# A nanobody against the Segatella HicB antitoxin

A phenylalanine projected from a glutamate-rich helix at the centre of the site, beside a strand with its backbone open to pairing. The target was a type II toxin-antitoxin system HicB family antitoxin from Segatella, and the binder was a nanobody. All structures and outcomes were computed, and none was checked by experiment.

Target sequence: MMEKIIVDVAWCDRNYGGSLGSNVPGAVVFTAPTLEALQKEAKESLEFHIEGLMENGEDVPEWLKNGDYEFEYNIIR

Starting nanobody: EVQLVESGGGLVQPGGSLRLSCAASGFTFSKSYMSWVRQAPGKGLEWVATISDDGSSTDYVDSVKGRFTISRDNAKKSLYLQMNSLRAEDTAVYYCAKVLKRSRDRLSFYRGQGTLVTVSS

Predicted structure:
């Protein structure tokens, strides 16, 4: 089954901020200047986070390693 | 196994102060960058502050500069956040976080369970 990763999105001062939902172990935050760029950044930031987990000897769920997920965007105005 | 346990949260009036503490175990604390991250009700995570492994470098989100001070005690494996001049918008669950990986636009963390700070009259 595909996991759904919520991407919480909000406008901050000068750009958009994003973070990934709680089914992703740990936490990751990122920024981007536009909503289009944020969508690309969400994917890249998740890959970055998986690298961080592995480099620090943390467990990574198989569904993350296998790419068995879809993003669902929650834009908070 | 990495463990981060936050404490010191509570209810405080606007303009008040709180000091958050975090006890760390399961990793070499003195070699890790540490952060505080917060989540306001119904919102996503927001980075608050980061401190370097030896404490020589600190950085803060603009909204807390001059009010919050991050610090660490490597001998006690502890991280702290002194919060002064608190405002209603500071209401959030505050997480102690071990930085796993960082770049200009991205931060990756292992985080604790959090401690609730409520700023309300």
């Amino acid at each position: 089954m595909m996991e759904k990763i919520i991407v919480d999105v909000a406008w901050c001062d000068r750009n958009y901020g994003g973070s990934l939902g709680s089914n992703v172990p740990g936490a990751v935050v990122f920024t981007a200047p536009t909503l289009e760029a944020l969508q690309k950044e969400a994917k890249e930031s998740l890959e970055f986070h998986i690298e961080g987990l592995m480099e620090n000897g943390e467990d990574v769920p198989e569904w993350l390693k296998n790419g068995d997920y879809e993003f669902e965007y929650n834009i908070i105005r | 196994e990495v463990q981060l346990v936050e404490s010191g949260g509570g209810l405080v009036q606007p303009g008040g102060s709180l000091r958050l503490s975090c006890a760390a175990s399961g990793f070499t604390f003195s070699k890790s960058y540490m952060s505080w991250v917060r989540q306001a009700p119904g919102k996503g995570l927001e980075w608050v502050a980061t401190i370097s492994d030896d404490g020589s470098s600190t950085d803060y989100v603009d909204s807390v500069k001059g009010r919050f001070t991050i610090s660490r005690d490597n001998a006690k494996k502890s991280l702290y956040l002194q919060m002064n001049s608190l405002r209603a918008e500071d209401t959030a669950v505050y997480y102690c976080a071990k930085v796993l990986k960082r770049s200009r636009d991205r931060l990756s963390f292992y985080r604790g369970q959090g401690t609730l700070v409520t700023v309300s009259s």

Numbering ran sequentially along each chain, without an antibody scheme. Each mutant was made from the best design so far, called the reference, and compared with it. Replacements were all in the binder, in CDR3 unless noted.

## Along the helix and the strand

The first mutant combined L100T and D105R. L100 had rested against target G52, L53 and N56, while D105 had paired with the backbone of target T31. The binder bearing both was predicted to underperform the reference. R105 gained a salt bridge to target E41, but T100 lost target L53 and the backbone hydrogen bond to N56. Threonine may have been too short to fill leucine's place.

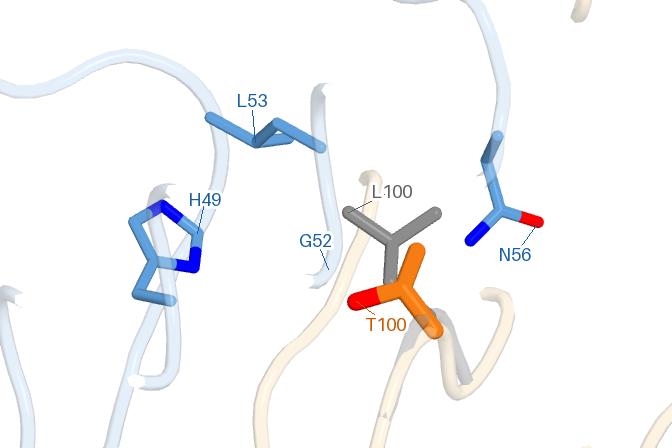
L100T is shown with the old side chain in gray, the new in orange, and target G52, L53 and N56 in blue. The close-ups each come from a single predicted structure, whose polar contacts are dashed; the description keeps to bonds found in a majority of the models.

S32A changed a CDR1 residue with no lasting target contact, and S108I changed a serine that lay against target F48 and hydrogen-bonded to H49. Compared with the reference, the pair produced far looser predicted binding. No reliable pose emerged, possibly because isoleucine crowded the site and could not supply the hydrogen bond.

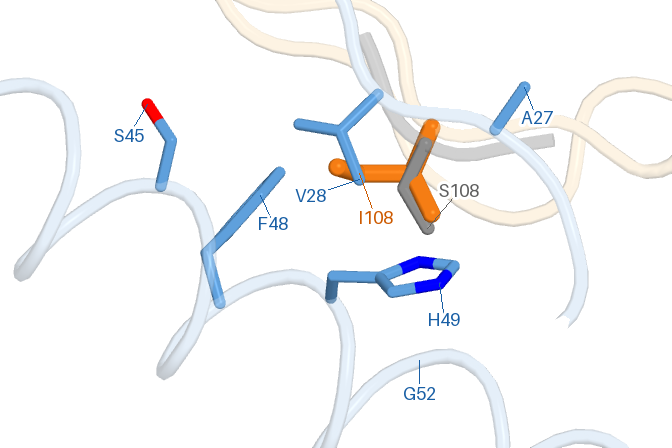
S108I is shown among target V28, F48 and H49.

S57D, at a CDR2 position without steady contact, came with L107V, where leucine had touched target V29 and paired with its backbone. The prediction: a better binder, which became the reference. D57 stayed off the target and V107 only grazed target F48, while binder K98 gained a hydrogen bond to target N56. With other contacts lost, the interface did not clearly explain the gain.

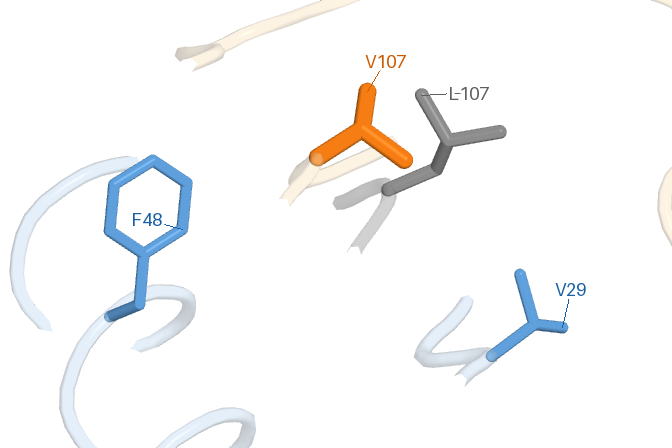
L107V is shown beside target V29 and F48.

D105N was then combined with the reversion V107L. In this reference D105 had no stable contact, and V107 skimmed target F48. The pair produced tighter modelled binding and was carried forward with D57. Backbone pairing with target T31 and V29 returned, and N105 also hydrogen-bonded to target E41 and the T31 backbone. A neutral amide plausibly suited this acidic neighbourhood better than aspartate, though neither replacement was tested alone.

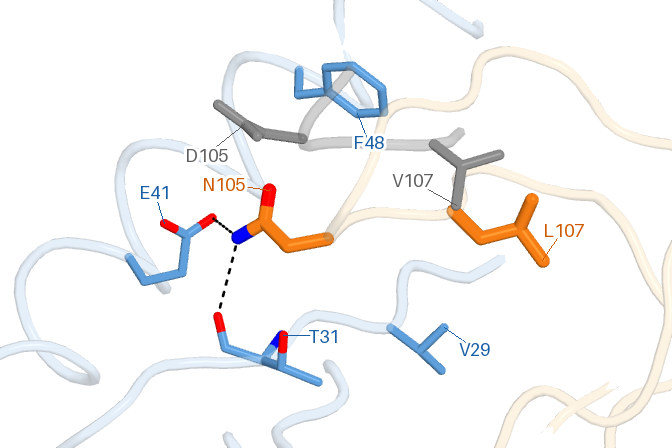
D105N and V107L are shown with target V29, T31, E41 and F48.

## Around target F48 and A27

K101P and S108T replaced a lysine salt-bridged to target E55 and the serine bonded to target H49. This mutant's interface was predicted to bind far worse, and the binder could not be placed reliably. Proline may have distorted the loop, or threonine's extra methyl may not have fitted.

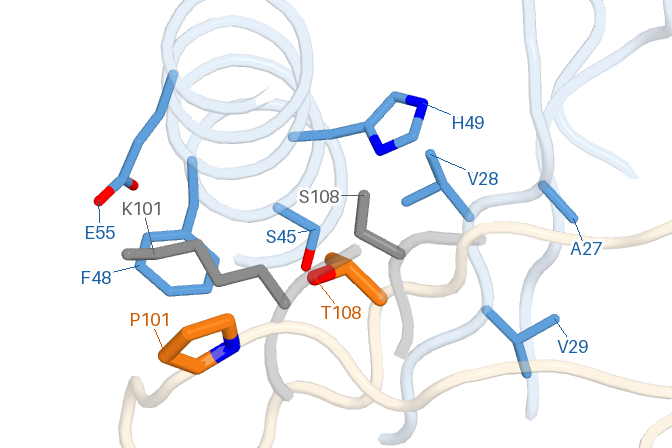
S108T and K101P are shown with target F48, H49 and E55.

S103F and F109W enlarged a serine lying on target F48 and a phenylalanine covering target A27, V28 and V29. The binder bearing them fell far below the reference in the prediction. Both positions kept their contacts, but binder L100 lost its bond to target N56, and binder Y110 left target G26 and L53. The added bulk may have displaced neighbouring residues.

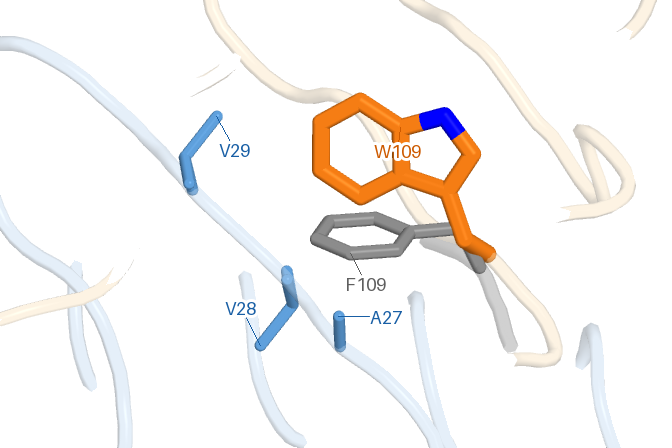
F109W is shown over target A27, V28 and V29.

K101E reversed the charge facing target E51 and E55, while F109H put a polar ring where phenylalanine had covered target A27 to V29. Against the reference, these gave much looser computed binding, with no dependable pose. Charge repulsion and poorer hydrophobic packing were both plausible causes.

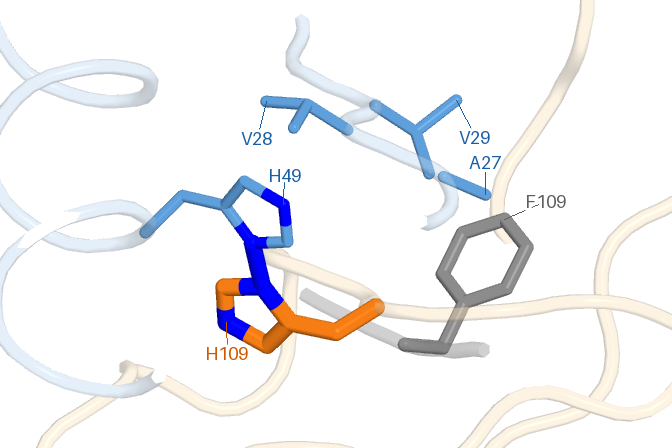
F109H is shown with target A27, V28, V29 and H49.

L100N and N105H replaced the leucine on target G52, L53 and N56 and the asparagine bonded to target T31 and E41. The modelled result: a far worse binder. N100 reached target E58 but left L53, and H105 kept only its backbone pairing. As with threonine, a polar residue at binder position 100 seemed a poor substitute for leucine.

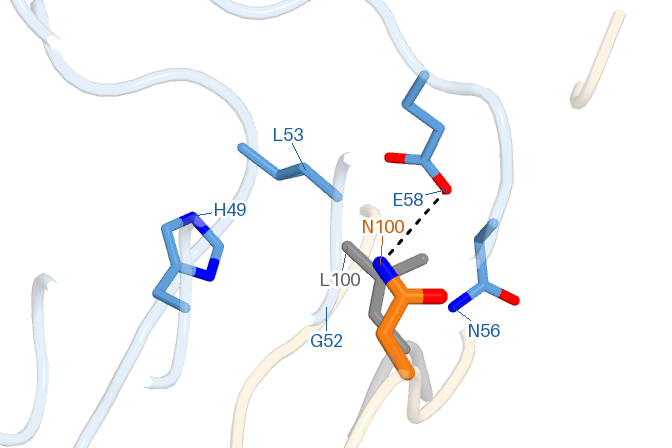
L100N is shown near target G52, L53, N56 and E58.

S103F and S108W put aromatic rings in place of serines that had both touched target F48. What they produced was far weaker predicted binding, without a trustworthy pose. Tryptophan probably could not fit between the target's helix and strand, although F103 may have contributed.

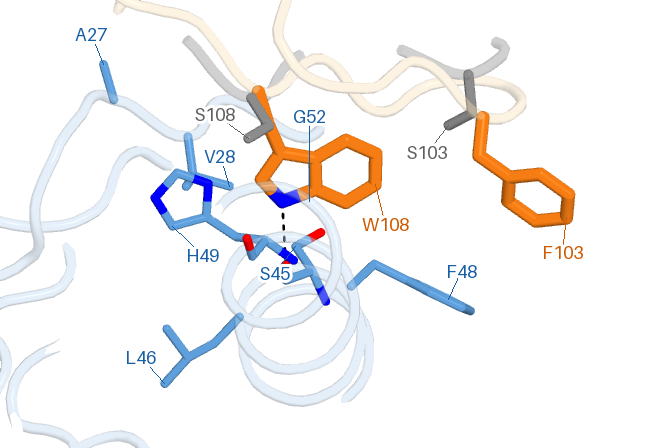
S108W and S103F are shown with target V28, S45, F48 and H49.

## The strand and the surrounding glutamates

F109S removed the ring over target A27 to V29. Alongside it, Y110F altered a tyrosine that had touched target P25, G26 and L53 and hydrogen-bonded to E58. This interface was computed to bind worse. S109 held target A27 through hydrogen bonds but lost the packing, and F110 merely leaned on target E58. Backbone pairing apparently could not make up for the side-chain losses.

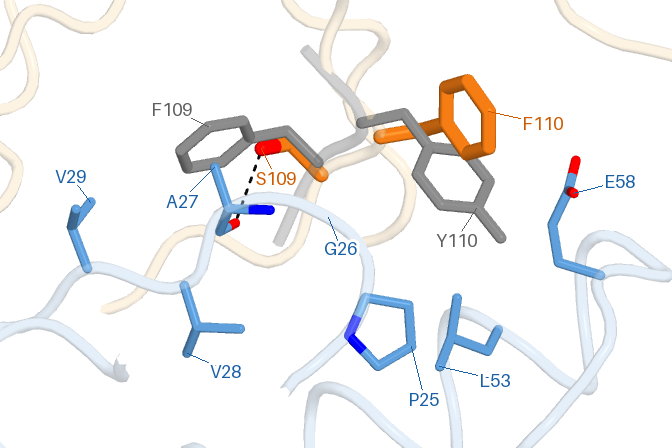
F109S and Y110F are shown with target A27, V28, V29 and E58.

N105Y replaced the amide bonded to target T31 and E41, and R106D replaced an arginine salt-bridged to target E41 and E44. The binder bearing both was predicted to trail the reference by a wide margin. Y105 retained only backbone pairing, and D106 lost the bridges and sat near target E41. Repulsion likely outweighed its new hydrogen bond to target S45.

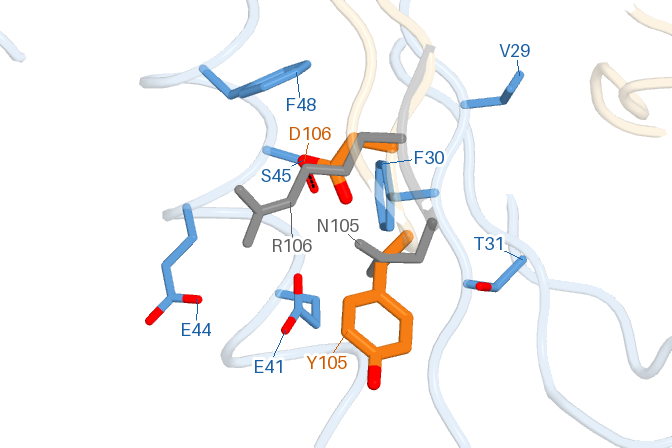
R106D and N105Y are shown with target T31, E41, E44 and S45.

S103R lengthened the residue on target F48, and F109Y added a hydroxyl to the ring on target A27 to V29. Relative to the reference, they gave far looser modelled binding. R103 still touched target F48, but Y109 lost target V28 and V29, and binder Y110 lost its bond to target E58. The hydroxyl may have shifted the ring off its nonpolar patch.

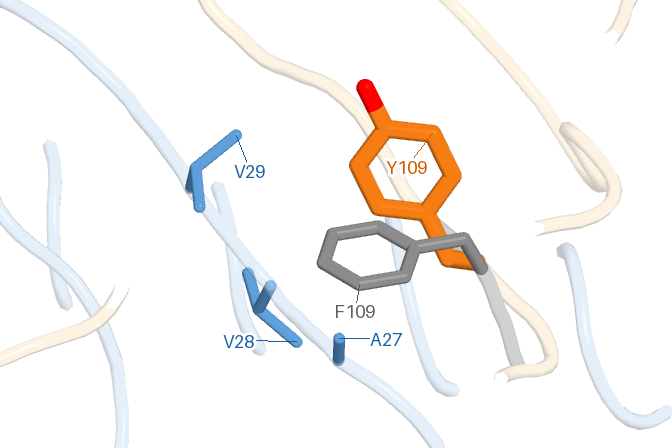
F109Y is shown against target A27, V28 and V29.

R102I changed an arginine that only brushed target F48, and S108I again removed the serine bonded to target H49. The prediction: a much worse binder, with no settled pose. The same result with a different partner replacement pointed toward I108, without isolating it.

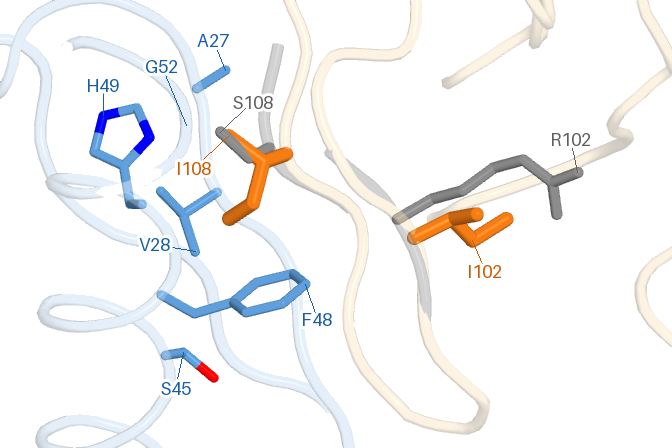
S108I and R102I are shown near target V28, F48 and H49.

K101I and S103W replaced the lysine spanning target F48, E51, G52 and E55 and the serine on target F48. They produced much weaker computed binding. I101 kept only target F48, W103 found no lasting contact, and binder L100 lost part of its hold on the helix. Added hydrophobic bulk seemed no substitute for lysine's reach and charge.

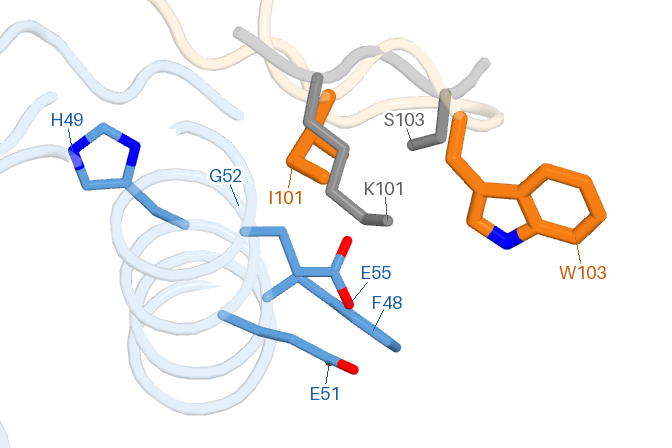
K101I and S103W are shown with target F48, E51, G52 and E55.

R106H and Y110V shortened the arginine bridging target E41 and E44 and the tyrosine bonded to target E58. This mutant's interface was expected to bind worse. H106 lay against target F30, S45 and F48 and hydrogen-bonded to E41, whereas V110 made no steady contact. Histidine probably compensated only partly for the lost salt bridges.

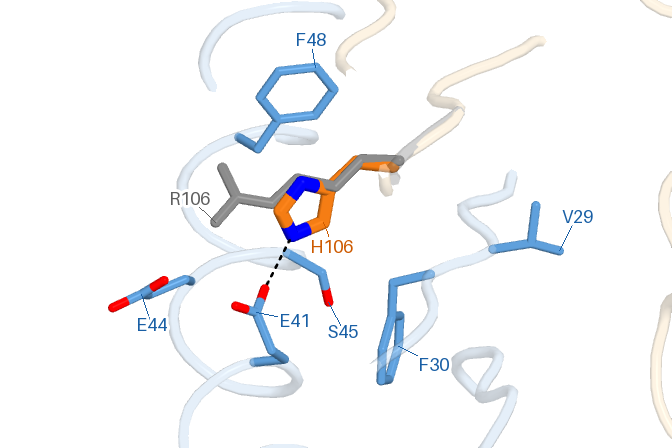
R106H is shown among target F30, E41, E44, S45 and F48.

S108P and F109Y changed adjacent residues that had bonded to target H49 and the A27 backbone, respectively. The binder bearing them was predicted to do far worse than the reference, and its placement was uncertain. Proline, lacking both a hydroxyl and a backbone NH, may have disrupted the segment running along the target strand.

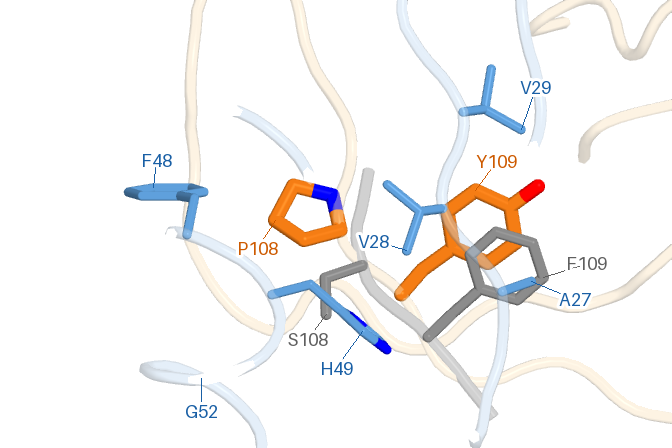
F109Y and S108P are shown with target A27, V29, F48 and H49.

R106L removed the charge facing target E41 and E44, while F109W enlarged the ring on target A27 to V29. Compared with the reference, they produced far looser predicted binding. No pose was reliable enough to read contacts from, but lost salt bridges and an oversized ring were reasonable suspects.

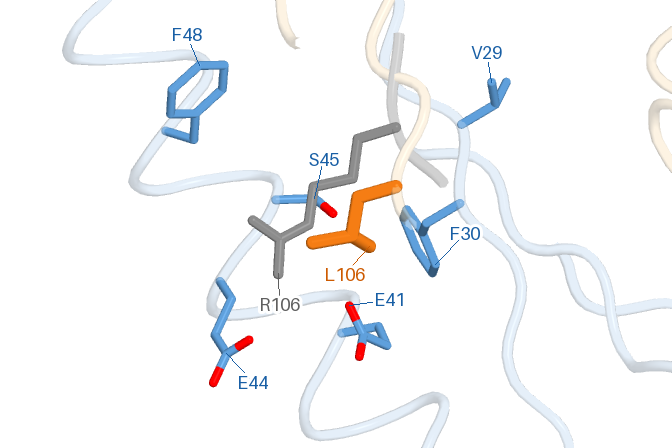
R106L is shown near target E41, E44, S45 and F48.

R102M replaced the arginine grazing target F48, and Y110K replaced the tyrosine on target P25, G26, L53 and E58. The computed result: a better binder, which became the reference. M102 still hardly met target F48, while K110 traded the ring's broad packing for a salt bridge to target E58. That charge pairing, unavailable to phenylalanine or valine, was a likely reason, though M102 may have shared the credit.

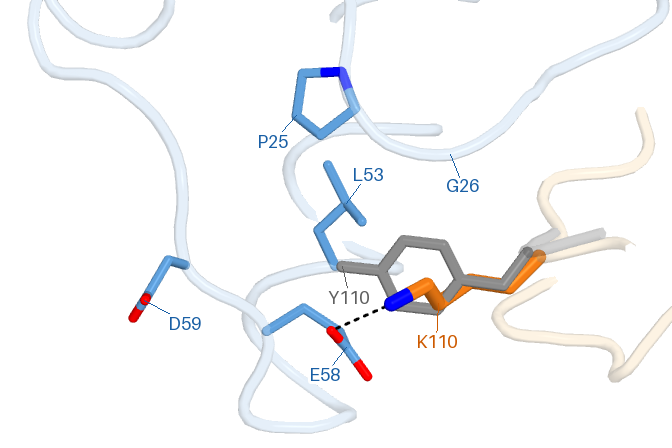
Y110K is shown with target P25, G26, L53, E58 and D59.

## The whole interface

This last mutant was the best overall. It carried S57D, R102M, D105N and Y110K, had a confidently modelled interface, and was predicted to bind far better than the starting nanobody.

Final nanobody: EVQLVESGGGLVQPGGSLRLSCAASGFTFSKSYMSWVRQAPGKGLEWVATISDDGSDTDYVDSVKGRFTISRDNAKKSLYLQMNSLRAEDTAVYYCAKVLKMSRNRLSFKRGQGTLVTVSS

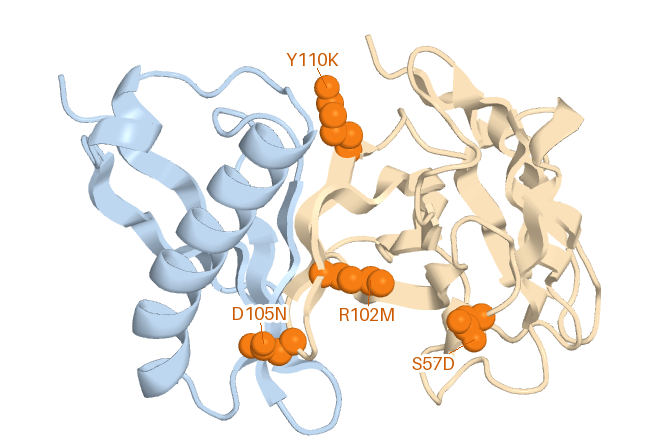
The final complex is shown with the target in pale blue, the binder in pale orange, and side chains differing from the start as orange spheres.

The predictions favored a CDR3 that paired its backbone with the target strand, through binder N105, L107 and F109 opposite target T31, V29 and A27. They preferred a neutral amide at binder position 105 and phenylalanine at 109. Against the target helix, they favored leucine at 100 and small serines at 103 and 108, the latter bonded to target H49. Positive side chains suited the glutamates: binder K101 for target E51 and E55, R106 for target E41 and E44, and K110 for target E58.

Because replacements came in pairs, these preferences remained inferences. The changes to avoid were replacing binder S108, adding bulk at 103 or 109, putting polar residues at 100 or 109, and removing the positive charge at 101 or 106.